Scientist: The target is a transcriptional regulator from an unclassified Streptomyces, possibly just one domain of it: MPEHRPGRALATDEPGRIPALVSSCRLRLARLLAEMIPGARTLYVTLRGPAGAWPNPHGTAHDAAGRRIPLSRLQARTAARWTLRAFPEADWDQDHTFELRTGLLLRTPAPQAIASGGR

The starting binder is a nanobody, numbered sequentially along its chain: QVQLQESGGGLVQAGGSLRLSCAKSGRTSGILSMGWFRQAPGKEREFVAAIMWKSGIANYADSVKGRFTILRDKGMNTAYLQMNSLEPEDTAVYYCAALGWDPDTGDLAVFWGQGTQVTVSS

In silico complex, binder last:
Amino acid sequence: MPEHRPGRALATDEPGRIPALVSSCRLRLARLLAEMIPGARTLYVTLRGPAGAWPNPHGTAHDAAGRRIPLSRLQARTAARWTLRAFPEADWDQDHTFELRTGLLLRTPAPQAIASGGR
Amino acid sequence: QVQLQESGGGLVQAGGSLRLSCAKSGRTSGILSMGWFRQAPGKEREFVAAIMWKSGIANYADSVKGRFTILRDKGMNTAYLQMNSLEPEDTAVYYCAALGWDPDTGDLAVFWGQGTQVTVSS
Repeated sequence: MPEHRPGRALATDEPGRIPALVSSCRLRLARLLAEMIPGARTLYVTLRGPAGAWPNPHGTAHDAAGRRIPLSRLQARTAARWTLRAFPEADWDQDHTFELRTGLLLRTPAPQAIASGGR
Repeated sequence: QVQLQESGGGLVQAGGSLRLSCAKSGRTSGILSMGWFRQAPGKEREFVAAIMWKSGIANYADSVKGRFTILRDKGMNTAYLQMNSLEPEDTAVYYCAALGWDPDTGDLAVFWGQGTQVTVSS
């Protein structure tokens, strides 16, 4: 039974179950991304991709030491699109970091990332 | 369900200016960005400018930086492209685009206008 969205029926009918189901899906996505990108701990997601491009979802992965893990162009776009879809309520005018161990999305103020600001 | 209507195109002499407008209607929630693309005869559609809808932060193609300015008016649900110092190479059909959530699928999608012709004569 594919869930029909765009939020109207779900937001009004079962609010308690919808938040719990959404949290489970976000954690499952985080685990999927961690498996697809060995060593990744965070995924930095932006709509302001490289140089002058139309806003295009782009992801950058980092390991536990804060080192960048290279991604193909397709991987970077796909990981970003999945994250955007999982967090449609986030303010995507701002960049965010998806923590792959917790499934939590944290706002990342430019020019510094939250992961680097305290460590 | 988002509908985009461009206006403001036309014929202008090199060195001149035009302002394009793109009004959006229909459901307006869920729009993340608006922008402009252009397509000259025999060429592929290319990016011109985009503006993030909430913040107003703009991005430009290198070929138009310093000459074109993208603006938005959230109250009027309208994006504008101010085009100054126009050159014959700017001749193209200009398309308004909006990035937002498709209400039927829930996916991120691009919505396109019908286009408006800009012709810059030498």

How does it sit?

Colleague: All the structures and binding effects here are computed, with nothing measured. Target W54, in a loop, lies against the binder's framework residues F37 and F47, CDR2 residue A50, and CDR3 residues A97, L99 and V110. CDR1 and CDR2 meet target L47 and P55, CDR2 also reaches D93, and CDR3 extends to a target helix bearing L84 and R85.

Scientist: What does the first step, W101A in CDR3, do?

Colleague: The tryptophan rests against target L84, R85 and P88. Replacing it is predicted to be very harmful. No reliable pose emerges, suggesting that its broad ring supplies packing a methyl group cannot.

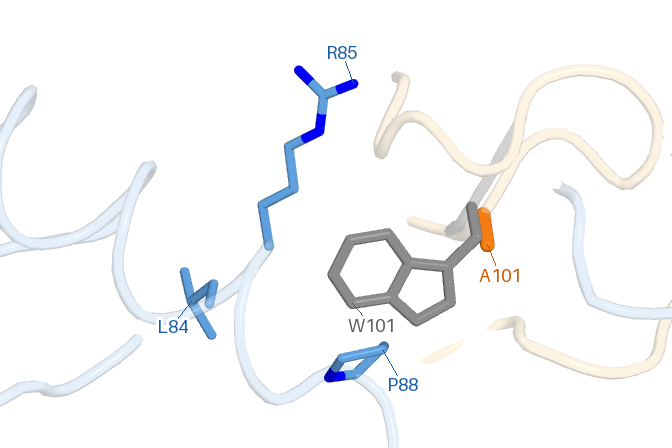
W101A laid onto the earlier pose, with the old side chain gray, the new one orange, and target L84, R85 and P88 blue. The close-ups each come from a single predicted structure, whose polar contacts are dashed; a bond that most other predictions lack is treated as absent in the text.

Scientist: And A98L, also in CDR3?

Colleague: The alanine only grazes target W54. The calculation favors leucine, making this the best design so far. Leucine also just grazes W54, so the contacts don't explain the gain.

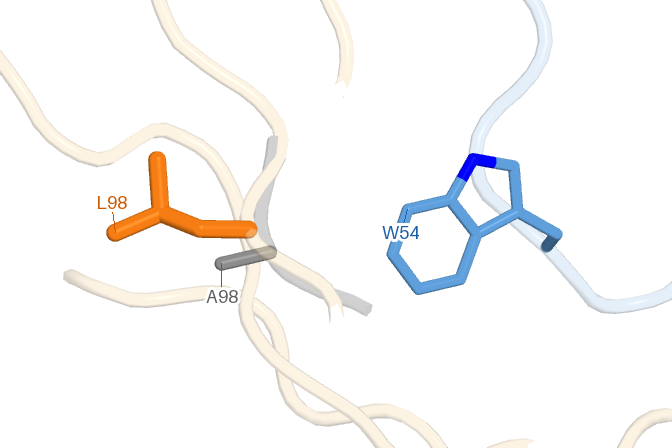
A98L beside target W54.

Scientist: What about A97K next door?

Colleague: This alanine sits against target W54. Lysine is inferior by the score and is dropped. It meets target P55 and hydrogen-bonds to its backbone, but the pose shifts, and binder M52 loses P55 while binder F47 loses target A53. A long, charged side chain probably fits poorly beside W54.

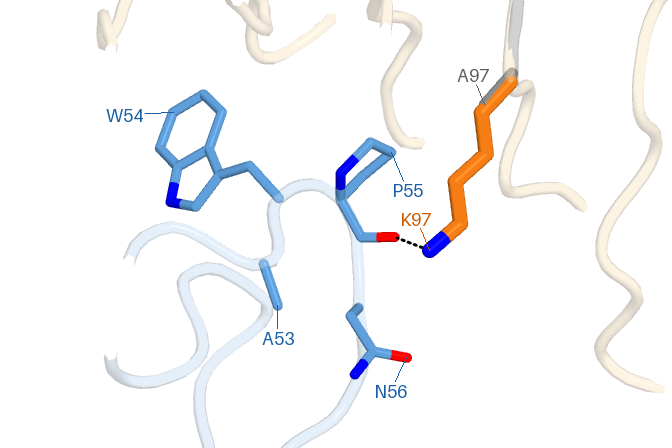
A97K with target A53, W54, P55 and N56, the old binder laid onto the new pose.

Scientist: How does S33A/M52W fare?

Colleague: S33 in CDR1 touches target P55, and M52 in CDR2 touches target L47, P55 and D93. The pair is predicted to be helpful and is carried forward. W52 keeps methionine's partners and adds target R48, while A33 hardly reaches P55. The larger ring may cover this loop better, though neither substitution can be credited alone.

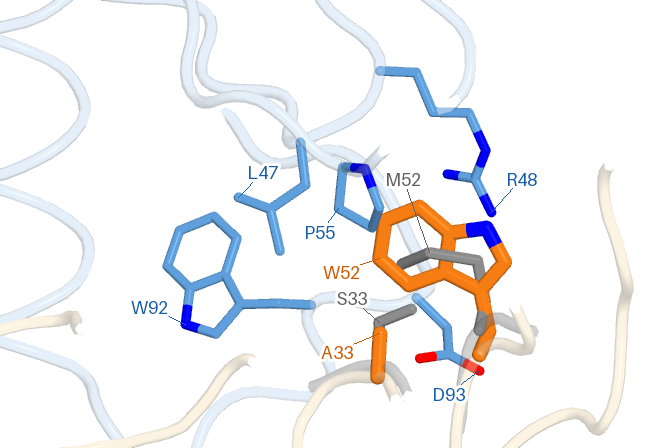
S33A/M52W among target L47, R48, P55, W92 and D93.

Scientist: Next is G106P in CDR3.

Colleague: The glycine lightly brushes target R85. Proline is disfavored, so glycine stays. Although proline gains contact with target P88, its ring may restrict a backbone that needs glycine's freedom.

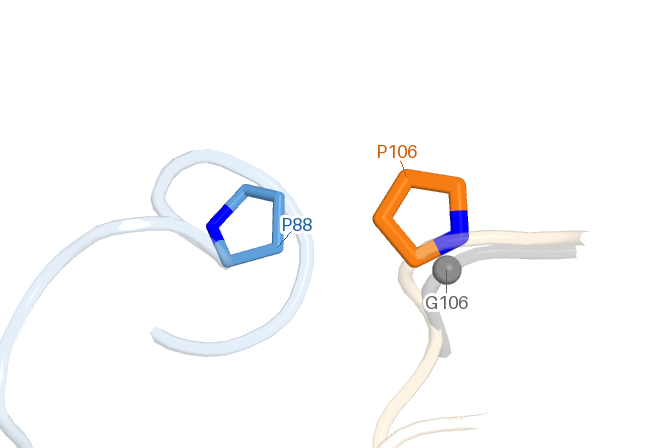
G106P near target P88, the old binder laid onto the new pose.

Scientist: What happens with W52D?

Colleague: The tryptophan spans target L47, R48, P55 and D93. Aspartate is predicted to be harmful. The binder adopts a different pose, where D52 forms a salt bridge with target R81 and a hydrogen bond with W82. Those polar links apparently don't replace the ring's packing against the loop.

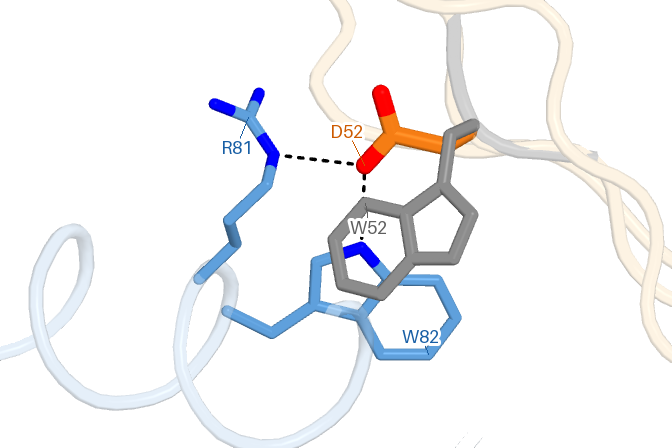
W52D with target R81 and W82, the old binder laid onto the new pose.

Scientist: And V110L, toward the end of CDR3?

Colleague: Valine lies against target W54. Leucine is inferior by the score. It still contacts W54, but binder L99 no longer does, so the extra bulk may crowd out a neighbor.

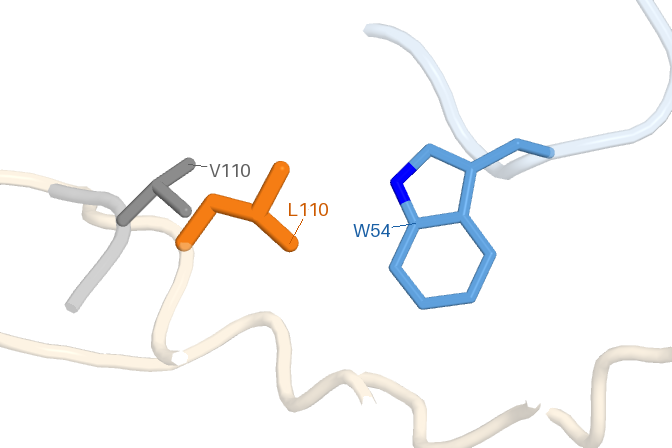
V110L beside target W54.

Scientist: What about D107F in the same loop?

Colleague: The aspartate makes a salt bridge with target R85. Phenylalanine is superior by the score and joins the best design so far. Its ring lies against target R81, W82 and R85, while binder L108 trades a backbone hydrogen bond to R81 for contact with target L47. Arginines have hydrocarbon stems and flat ends, so with W82 they plausibly offer a good surface for an aromatic ring despite their charge.

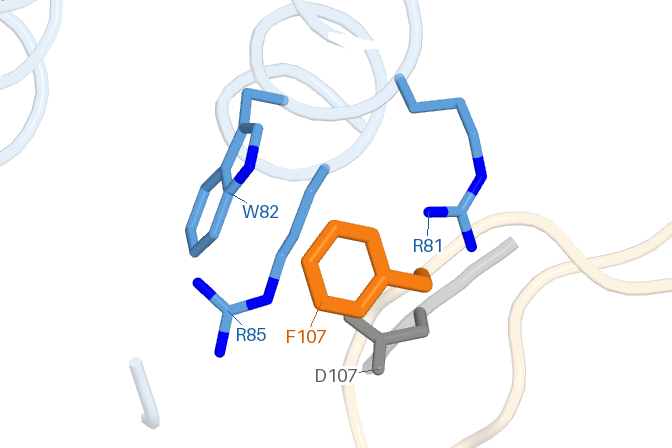
D107F with target R81, W82 and R85.

Scientist: How does R27K in CDR1 compare?

Colleague: The arginine has no lasting contact with the target. The substitution is predicted to make essentially no difference and isn't kept. Lysine finds no steady partner either, which fits a position outside the interface.

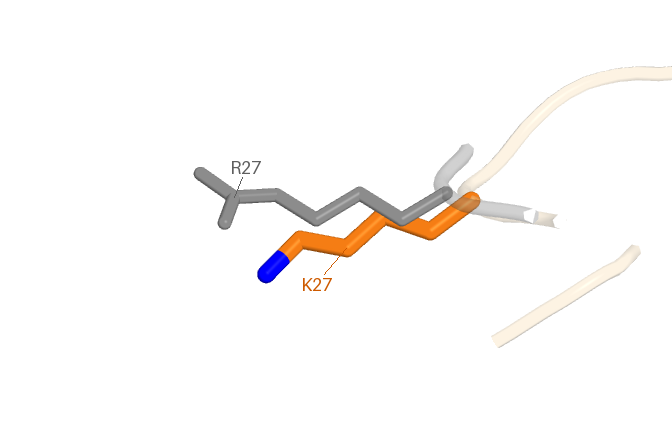
R27K, with no target residue near enough to draw.

Scientist: The next step is S55L/F107V.

Colleague: S55 in CDR2 has a backbone hydrogen bond to target D93, and F107 covers target R81, W82 and R85. The calculation strongly disfavors the pair and gives no dependable pose. Valine may be too small for the helix surface, or leucine may disturb CDR2, but their effects can't be separated.

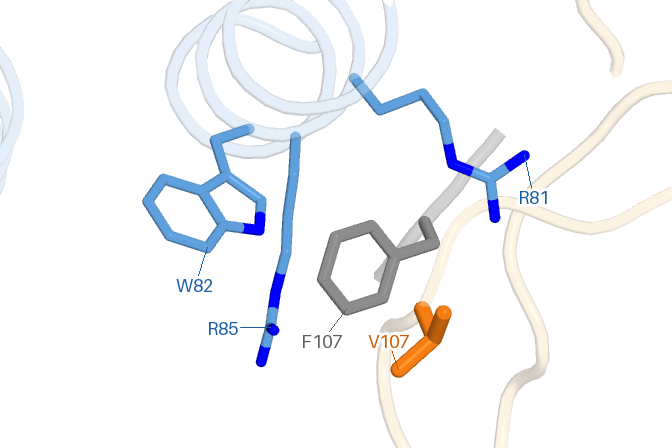
F107V with target R81, W82 and R85.

Scientist: What does L99Y do in CDR3?

Colleague: Leucine nestles against target W54 and P55. Tyrosine is predicted to be harmful. It retains both and adds target P57, while binder L108 moves from target L47 to L84. That rearrangement may cost more than the added contact provides.

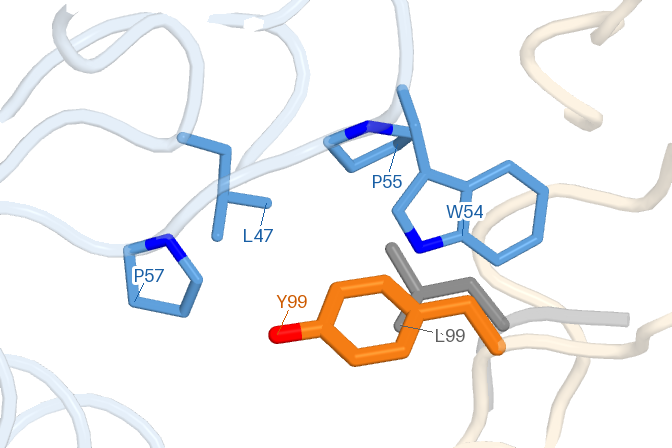
L99Y among target L47, W54, P55 and P57.

Scientist: And F107A?

Colleague: The phenylalanine rests on target R81, W82 and R85. Alanine is far inferior by the score. It only skims R85, binder W101 loses target W92, and binder L108 leaves target L47 and regains its backbone bond to R81. With neither a ring nor aspartate's charge, alanine seems to offer the helix little.

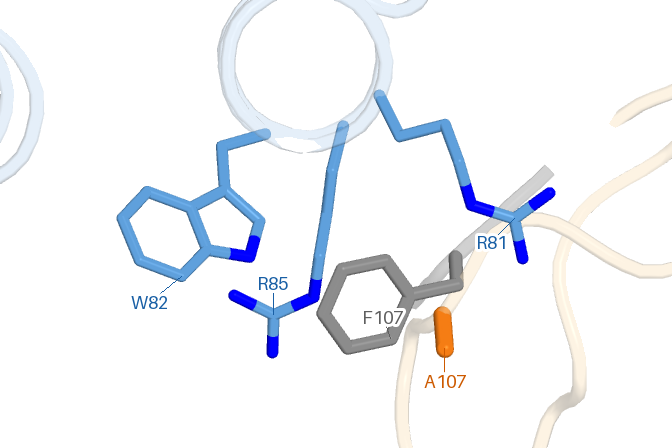
F107A with target R81, W82 and R85.

Scientist: What about N59D/V110L?

Colleague: N59 in CDR2 touches target A53 and hydrogen-bonds to its backbone, while V110 contacts target W54. Together the substitutions are strongly disfavored. The pose shifts, leaving D59 just brushing target R48 and W54, and L110 against P55. Binder W52 loses P55, and binder A97 loses W54. V110L was already unfavorable alone, and aspartate may add to that because its side chain cannot donate a hydrogen bond as asparagine's can.

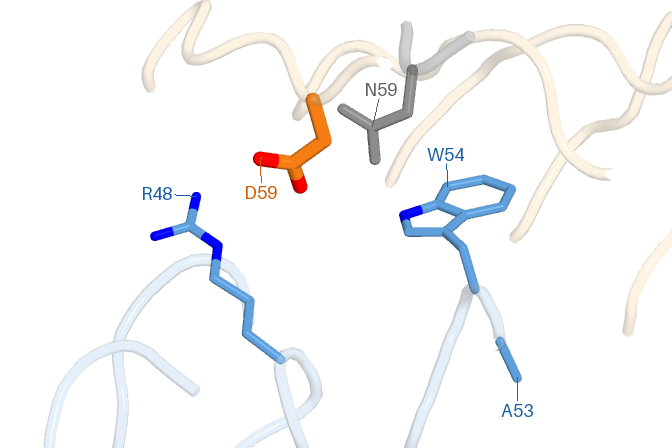
N59D near target R48, A53 and W54.

Scientist: How does L99G/V110G come out?

Colleague: Both original side chains contact target W54, and L99 also meets P55. Removing them is predicted to be very harmful, and the binder can't be placed with confidence. The glycines probably strip away the nonpolar surface around W54 and loosen CDR3.

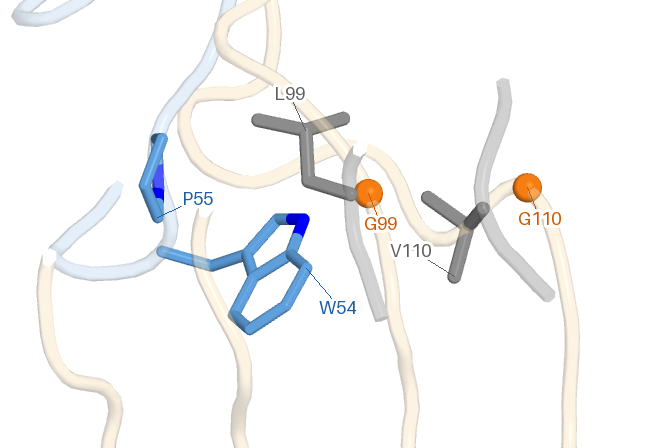
L99G/V110G laid onto the earlier pose, with target W54 and P55.

Scientist: And A97M/W101I?

Colleague: A97 adjoins target W54. W101 now hydrogen-bonds to the backbone of target L84 and leans on P88 and W92. This variant is far inferior by the score, with no trustworthy pose. Methionine may crowd W54, and isoleucine lacks tryptophan's ring and NH donor. Either would fit the earlier steps at these positions.

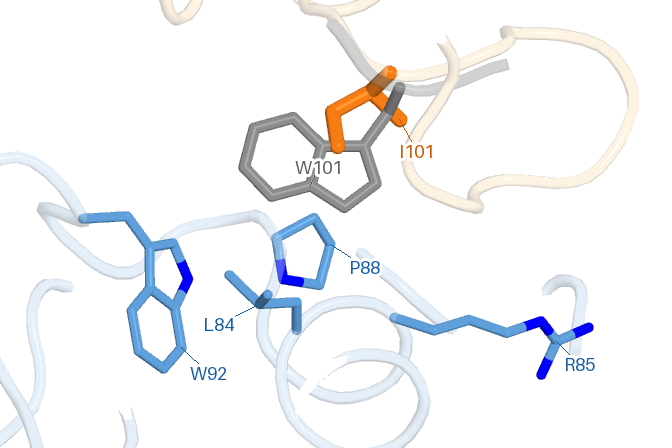
W101I laid onto the earlier pose, with target L84, R85, P88 and W92.

Scientist: What happens with L108F in CDR3?

Colleague: Leucine touches target L47. The calculation strongly disfavors phenylalanine. Without a reliable pose the cause is uncertain, but a rigid, wider ring may not fit between the target's loop and helix.

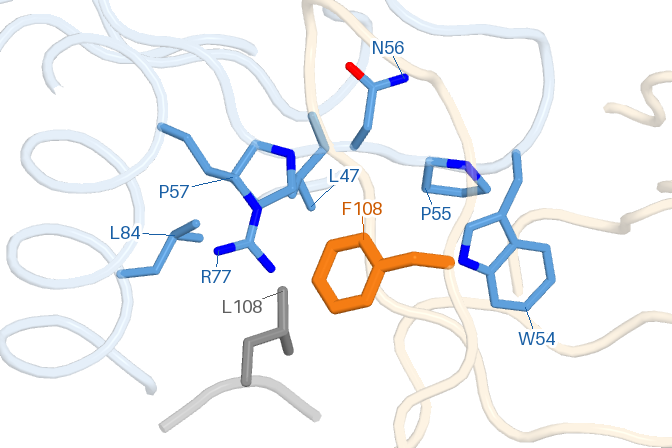
L108F laid onto the earlier pose, with target residues including L47, W54, R77 and L84.

Scientist: And W52K/T105L?

Colleague: W52 now covers target L47, R48 and P55, and T105 in CDR3 has a backbone hydrogen bond to target R85. The pair is predicted to be very harmful. L105 keeps that bond, while K52 hydrogen-bonds to the backbone of L47 and touches target D93. Binder K54 loses its salt bridge with target D91, and binder L99 and W101 lose target P55 and W92, respectively. Losing the ring is a plausible cause, as with W52D, though T105L may contribute.

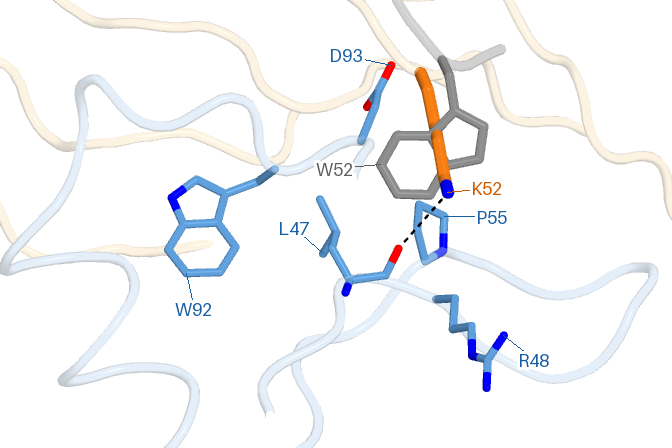
W52K among target L47, R48, P55, W92 and D93.

Scientist: Which design is best overall?

Colleague: The one carrying S33A/M52W/A98L/D107F, which is far superior to the start by the score and has a confidently predicted interface: QVQLQESGGGLVQAGGSLRLSCAKSGRTSGILAMGWFRQAPGKEREFVAAIWWKSGIANYADSVKGRFTILRDKGMNTAYLQMNSLEPEDTAVYYCALLGWDPDTGFLAVFWGQGTQVTVSS

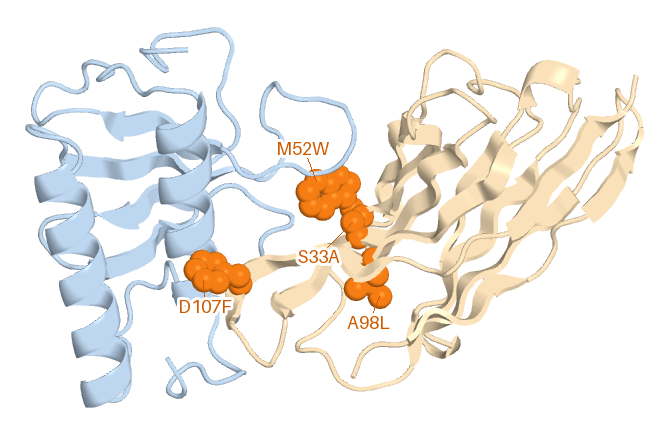
The final complex, with the target pale blue, the binder pale orange, and side chains that differ from the start as orange spheres.

Scientist: So what does this target want from a binder?

Colleague: The predictions favor a snug, nonpolar surround for target W54, built from binder F37, F47, A50, A97, L99 and V110. Size appears to matter: alanine at 97, leucine at 99 and valine at 110 each beat the larger replacements tried.

They also favor aromatic rings around that center: binder W52 on the target loop at L47, R48 and P55, binder W101 by target L84, P88 and W92, and binder F107 on the helix at R81, W82 and R85. Leucine suits binder position 108, against target L47. The modelled polar links run from binder K54 to target D91, S55 to D93, N59 to A53, and T105 to R85.

The predictions argue against removing those rings, putting a charge at 52 or 97, reducing 99 and 110 together to glycine, or placing proline at 106 or phenylalanine at 108. A new contact tends not to be favored when it comes with a shift in the whole pose.